Mutating a minibinder against a four helix bundle protein

The target was a four helix bundle protein from the Microgenomates group.

Target sequence: MIREVTDLQVYKNALEALPLVYDLANQIPESHRKLKGQLIECGESIPAHIAEGFGKKRSEKEFKRFLEIAMGTSDELITHVQVVKILAKRISRINQKLCDILIDRYKIESKQLQQFIKNWKTYSY

Starting binder: DDALVEKYKKSFAESQKPIVEEVIERSRKKLGEDVSAEQVLKELDKIGQVDAESPLAEAMLEKIKELMQ

Computed backbone of the complex, before any changes:
Amino acid sequence: MIREVTDLQVYKNALEALPLVYDLANQIPESHRKLKGQLIECGESIPAHIAEGFGKKRSEKEFKRFLEIAMGTSDELITHVQVVKILAKRISRINQKLCDILIDRYKIESKQLQQFIKNWKTYSY
Amino acid sequence: DDALVEKYKKSFAESQKPIVEEVIERSRKKLGEDVSAEQVLKELDKIGQVDAESPLAEAMLEKIKELMQ
Repeated sequence: MIREVTDLQVYKNALEALPLVYDLANQIPESHRKLKGQLIECGESIPAHIAEGFGKKRSEKEFKRFLEIAMGTSDELITHVQVVKILAKRISRINQKLCDILIDRYKIESKQLQQFIKNWKTYSY
Repeated sequence: DDALVEKYKKSFAESQKPIVEEVIERSRKKLGEDVSAEQVLKELDKIGQVDAESPLAEAMLEKIKELMQ
């Protein structure tokens, strides 16, 4: 059933959310380029951490460690989007509804990562 | 832009199709063959696949109804 990292729902979810991350990031003005960069970095790092952990899945401890890092990155991304929502009150081209959807998607991602970490078992006992 | 927002709501709901199908089947066995889409949404919320009070819930409910037909 699970043969490749692309079989993991948490990995697919993280990749599928990236277009929304990029669309929101493109709405952030150059005066806030650091926030824009942090948002993109978090979005891209989540699937990267999952993939690195998957490569180490012989060790349940190491796999779970990288999934926890991915979950923390997802939580950090949510905070960056909350900051973007504050900017959206002053910058009309920033779509507040996209912020809300992005926050919701990453809350789900964090919860699914937590549940996956809790339930993961490796065959190498 | 409302069209972009609707695109991403639908994209999310589509990405969840396999787990929604699984929860529909499980809900029918647990709660009966006449289980409502709203009951399935609650089951998905319980397992962390959607927040029933969020902007994504409406798109998820539509997907559930589609798959139950």

Nothing here was measured: every structure and outcome is a computed prediction.

The first trial, Lys9Met/Gln49Glu, was a predicted loss for binding. Binder Lys9, in the first helix, had rested against target Ile101, while Gln49, in a loop, had hydrogen-bonded to target Gln112. The variant could not be placed reliably, leaving the cause open.

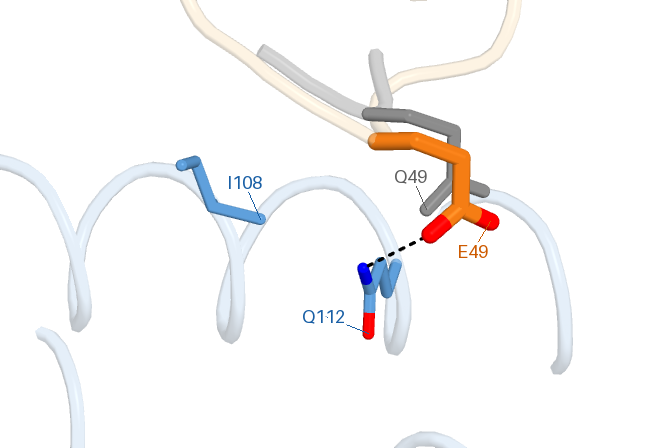
Gln49Glu near target Ile108 and Gln112, with the old side chain gray, the new one orange and target residues blue. Dashes in these pictures mark polar contacts in a single prediction; a bond that most other predictions lack is treated as absent in the text.

Tyr8Val/Phe12Glu/Ser54Arg seemed to hurt modelled binding badly. Binder Tyr8 had lain against target Pro19, Leu20 and Asp23, hydrogen-bonding to Asp23 and the Pro19 backbone. Phe12 had covered target Arg105 and Ile108, and Ser54 had hydrogen-bonded to target Asp104. No dependable pose emerged, but losing both aromatic rings plausibly removed much of the packing.

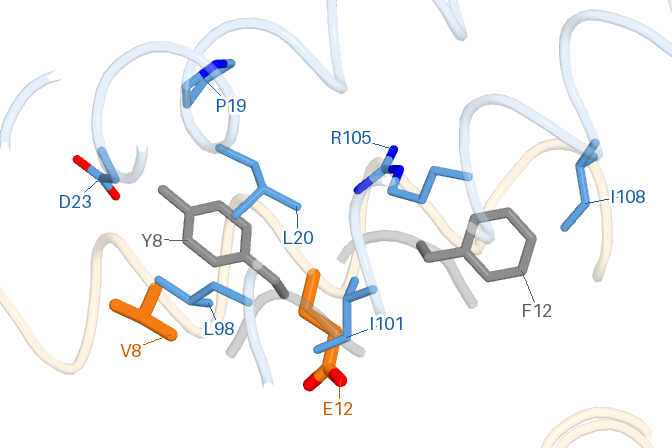
Tyr8Val and Phe12Glu laid onto the earlier pose, near target Pro19, Leu20, Asp23, Arg105 and Ile108.

For Leu4Arg, the model expected binding to fall. Binder Leu4 had touched target Leu98 from the first helix. A charged group may suit that greasy neighbor poorly, though the new pose was too uncertain to tell.

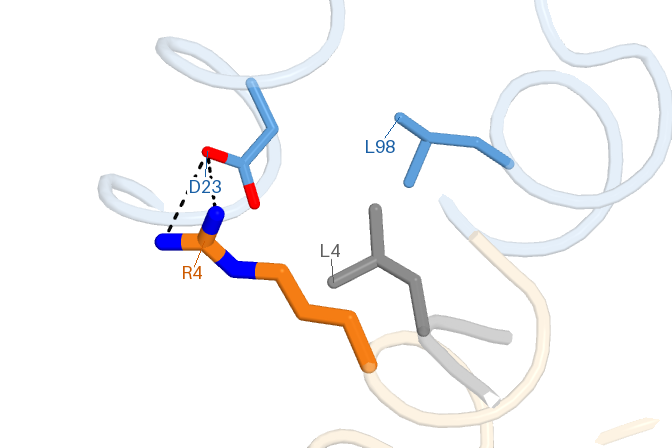
Leu4Arg near target Asp23 and Leu98.

With Gly48Leu/Gln49Val/Ser54Pro in the binder's loop, binding was predicted to weaken. Gly48 had only grazed target Ile108, Lys111, Gln112 and Gln115. The other mutations removed the side chains that hydrogen-bonded to target Gln112 and Asp104, and the loop may also have stiffened. No trustworthy pose was available to check.

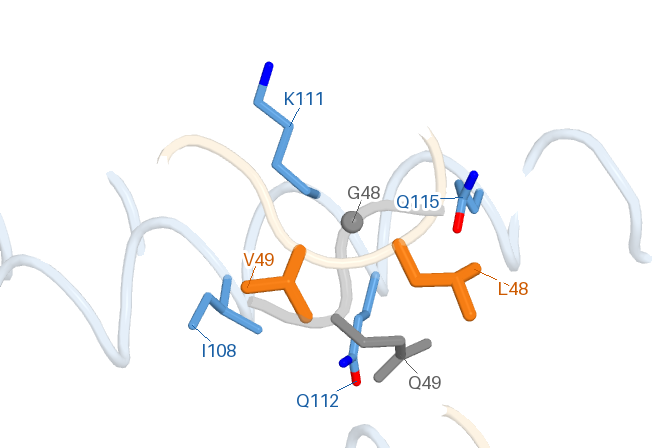
Gly48Leu and Gln49Val near target Ile108, Lys111, Gln112 and Gln115.

The Asp2Tyr/Tyr8Met/Gln16Thr variant was expected to bind far more weakly than the current lead, still the starting design. It gave up binder Asp2's salt bridge to target Lys97, Tyr8's ring and hydroxyl, and the Gln16 amide that hydrogen-bonded to target Asn13. Its placement was unresolved, and any of these could have mattered.

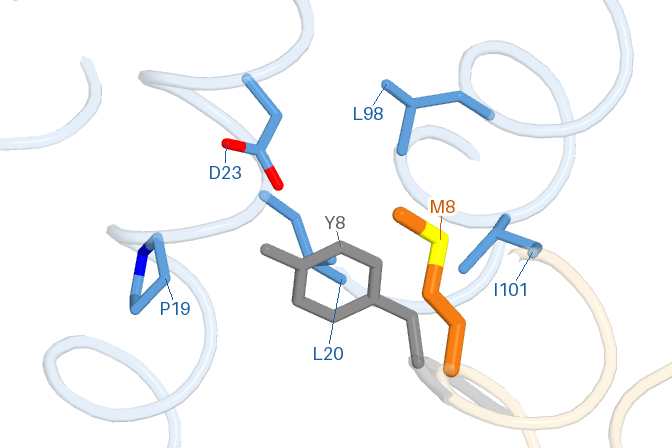
Tyr8Met near target Pro19, Leu20 and Asp23.

Leu4Phe/Gln16Asn was judged destabilizing for predicted binding. It added bulk beside target Leu98 and shortened the binder's reach toward target Asn13. Without a reliable pose, neither could be singled out.

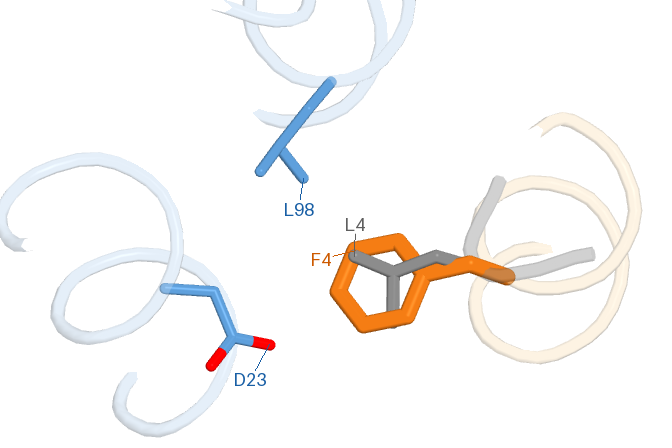
Leu4Phe near target Asp23 and Leu98.

Leu4Met, as I read the prediction, was a non-event for binding. The methionine left target Leu98 and merely brushed Asp23, while binder Tyr8 stopped packing against target Pro19. Those contacts were apparently dispensable. The starting design remained the current lead.

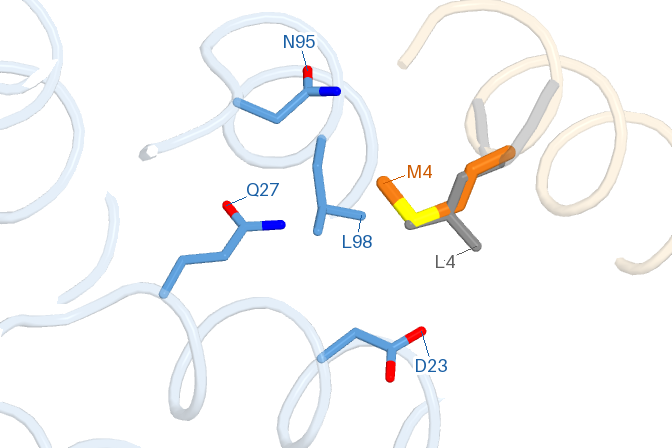
Leu4Met near target Asp23, Gln27, Asn95 and Leu98.

The Glu22Lys/Ser54Gly change seemed to help predicted binding greatly, and became the current lead. Neither residue at binder position 22, in the first helix, held a steady target contact. Glycine gave up Ser54's hydrogen bond to target Asp104, but neighboring binder Pro55 now settled against that aspartate. A more flexible loop may have seated the proline better, though the charge reversal could also have contributed.

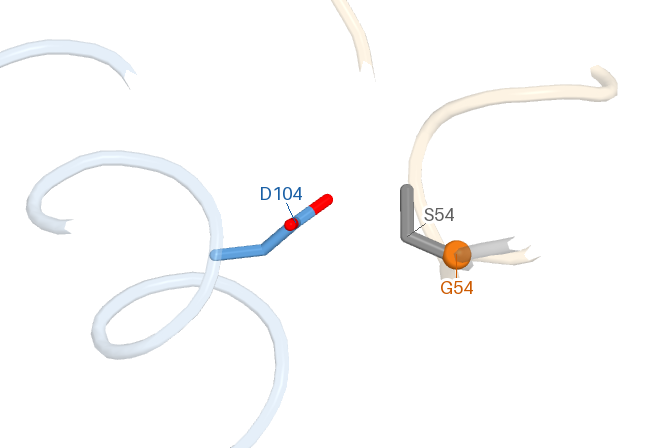
Ser54Gly near target Asp104.

For Val5Phe/Val20Ile/Gln49Met, the model expected binding to rise, and all three were carried forward. In the binder's first helix, Phe5 extended valine's packing on target Lys97 and Ile101 to Asn95 and Leu98, while position 20 still had no lasting contact. Met49 traded a hydrogen bond for packing along target Lys111 and Gln112.

Elsewhere, binder Pro55 reached target Ile101, and new hydrogen bonds joined binder Gln16 to target Gln112 and the binder's Ser15 backbone to target Gln9. Binder Tyr8 lost some packing, and Ile47 a backbone hydrogen bond. Broader nonpolar contact may explain the net gain.

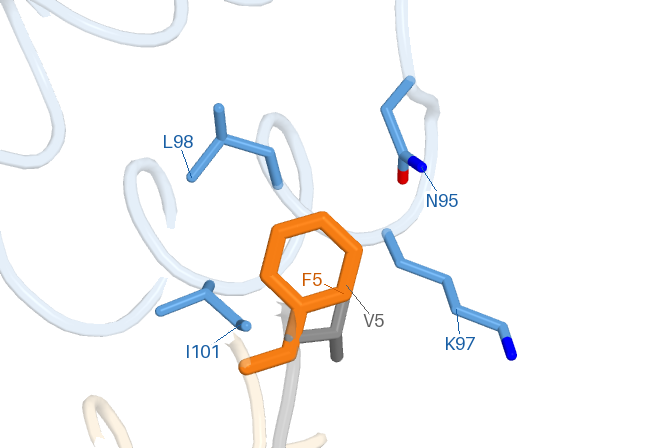
Val5Phe near target Asn95, Lys97, Leu98 and Ile101.

Introducing Phe12Val/Gln16His was predicted to weaken binding sharply. The smaller Val12 kept target Arg105 but lost Ile108. His16 only skimmed target Gln9, forfeiting glutamine's hydrogen bonds to Asn13 and Gln112. Contacts gained elsewhere apparently did not compensate.

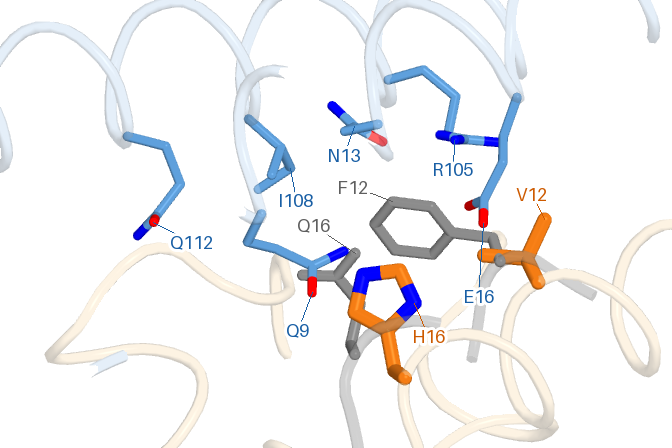
Phe12Val and Gln16His near target Gln9, Asn13, Arg105, Ile108 and Gln112.

The Lys9Gln/Ile19Val/Ile47Met variant was expected to bind much more weakly than the current lead. Binder Val19 now packed against target Gln9, and Met47, in the second helix, made backbone hydrogen bonds to target Gln112 and Gln115. However, binder position 9 nearly let go of target Ile101, and Phe5 lost target Asn95 and Leu98. That lost packing perhaps outweighed the additions.

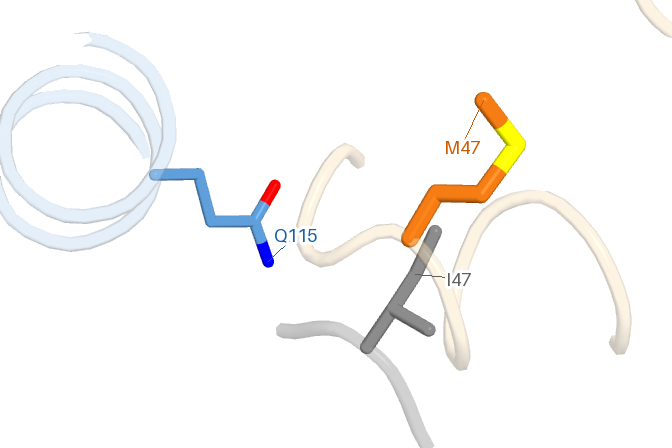
Ile47Met near target Gln115.

Lys22Tyr came out as strongly destabilizing for predicted binding. Neither side chain touched the target consistently, so the contacts did not explain the result.

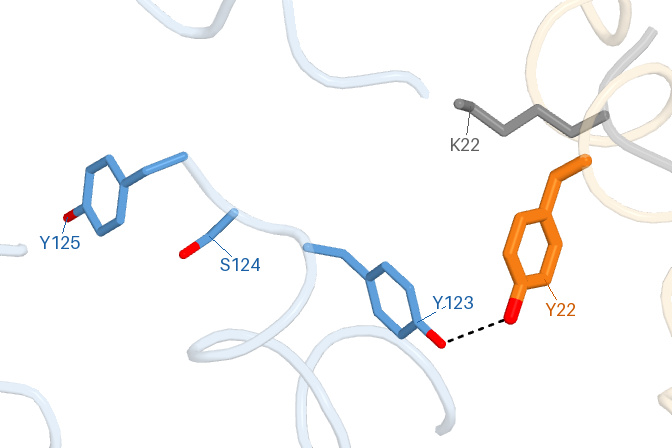
Lys22Tyr with target Tyr123, Ser124 and Tyr125.

Phe5Leu was, to my reading, a predicted gain for binding, and became the current lead. Leucine kept target Lys97, Leu98 and Ile101, dropping only Asn95. This largely nonpolar patch probably accommodated a branched aliphatic side chain more comfortably than a ring.

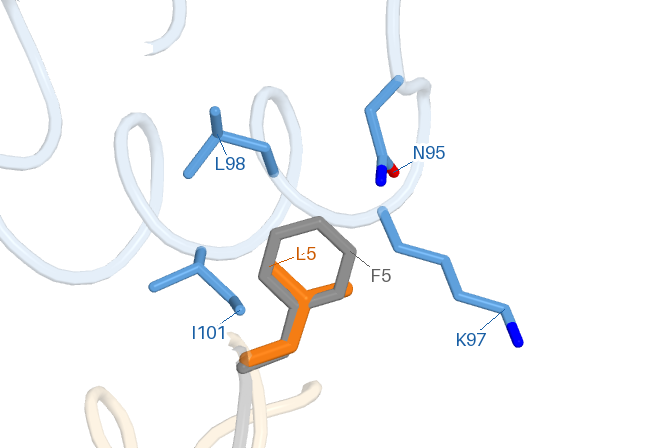
Phe5Leu near target Asn95, Lys97, Leu98 and Ile101.

Tyr8Trp/Phe12Gln seemed to hurt modelled binding severely. Binder Trp8 kept the hydrogen bond to target Asp23 and packed more widely, reaching Asn95. Gln12 hydrogen-bonded to target Arg105 and the Glu16 backbone but left Ile108. The whole binder shifted, gaining contacts with target Tyr125 while Asp2 lost its salt bridge and Leu5 lost target Leu98 and Ile101. The new contacts seemed a poor exchange.

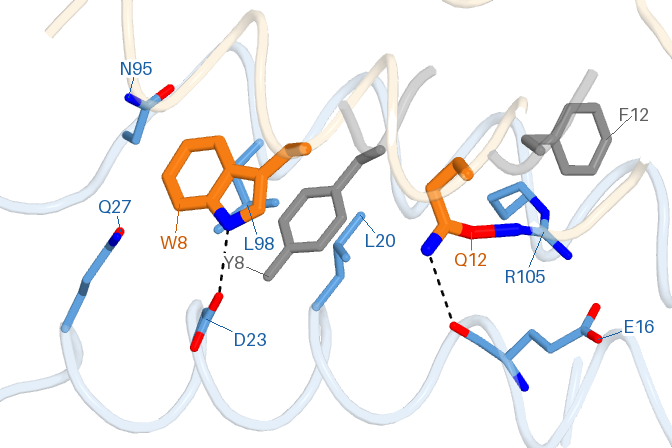
Tyr8Trp and Phe12Gln near target Glu16, Leu20, Asp23, Asn95, Leu98 and Arg105.

For Phe12Gln/Ile47Glu, the model expected binding to fall steeply. Binder Glu47 gained a backbone hydrogen bond to target Gln115, but Gln12 packed against target Arg105 alone, and the binder's Asp2 salt bridge broke. Losing the ring's cover over target Ile108 was again a plausible cause.

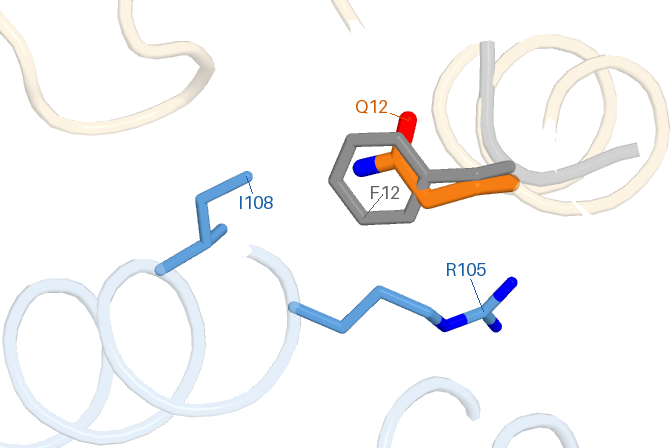
Phe12Gln near target Arg105 and Ile108.

With Pro55Asn, binding was predicted to weaken greatly. The binder's proline had nestled against target Asp100, Ile101 and Asp104. Asparagine retained only Asp104, despite hydrogen-bonding to it, and binder Met49 lost target Lys111. Proline's packing, and perhaps its rigidity, seemed worth more than the polar bonds.

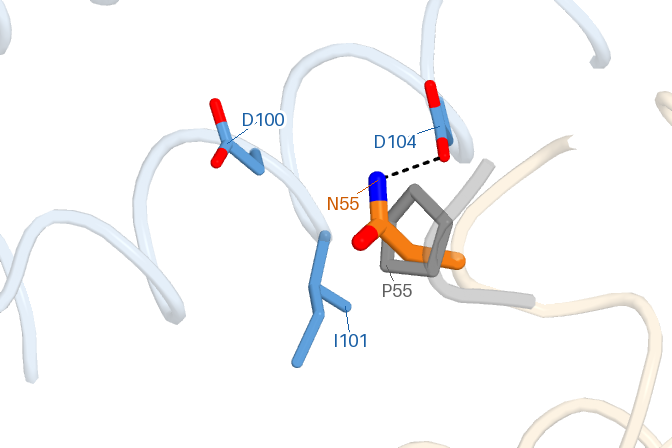
Pro55Asn near target Asp100, Ile101 and Asp104.

The best design overall carried Val5Leu/Val20Ile/Glu22Lys/Gln49Met/Ser54Gly. It had a confidently modelled interface and was predicted to bind far better than the start.

Final binder: DDALLEKYKKSFAESQKPIIEKVIERSRKKLGEDVSAEQVLKELDKIGMVDAEGPLAEAMLEKIKELMQ

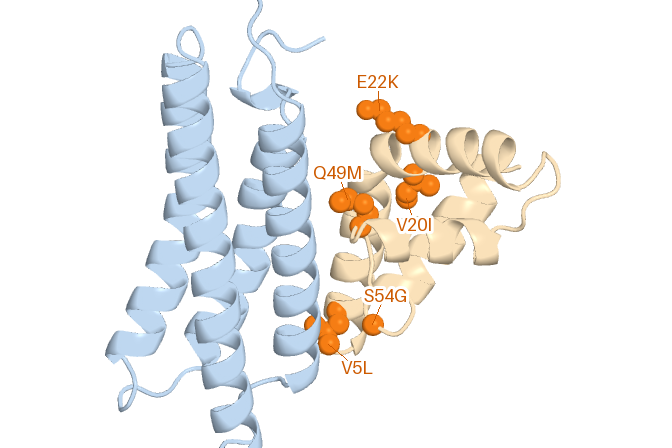
The final complex, with the target pale blue, the binder pale orange and side chains differing from the start as orange spheres.

The predictions favored nonpolar packing along the target helix running from Lys97 to Gln112. The clearest preferences were leucine over phenylalanine at binder position 5, against target Lys97, Leu98 and Ile101, and proline over asparagine at 55, against target Asp100, Ile101 and Asp104.

They also favored keeping binder Tyr8 for target Leu20, Leu98 and Asp23, and Phe12 for target Arg105 and Ile108. Every replacement of these rings fared far worse, though always alongside other mutations. Evidence likewise came only from combinations for an acidic Asp2 facing target Lys97, a long Lys9 over target Ile101, the Gln16 amide bonding to target Asn13 and Gln112, a flexible Met49 along target Lys111 and Gln112, and a small Gly54 in the loop.

The predictions argued against arginine at binder position 4, tyrosine in place of Lys22, and trading snug packing for extra hydrogen bonds.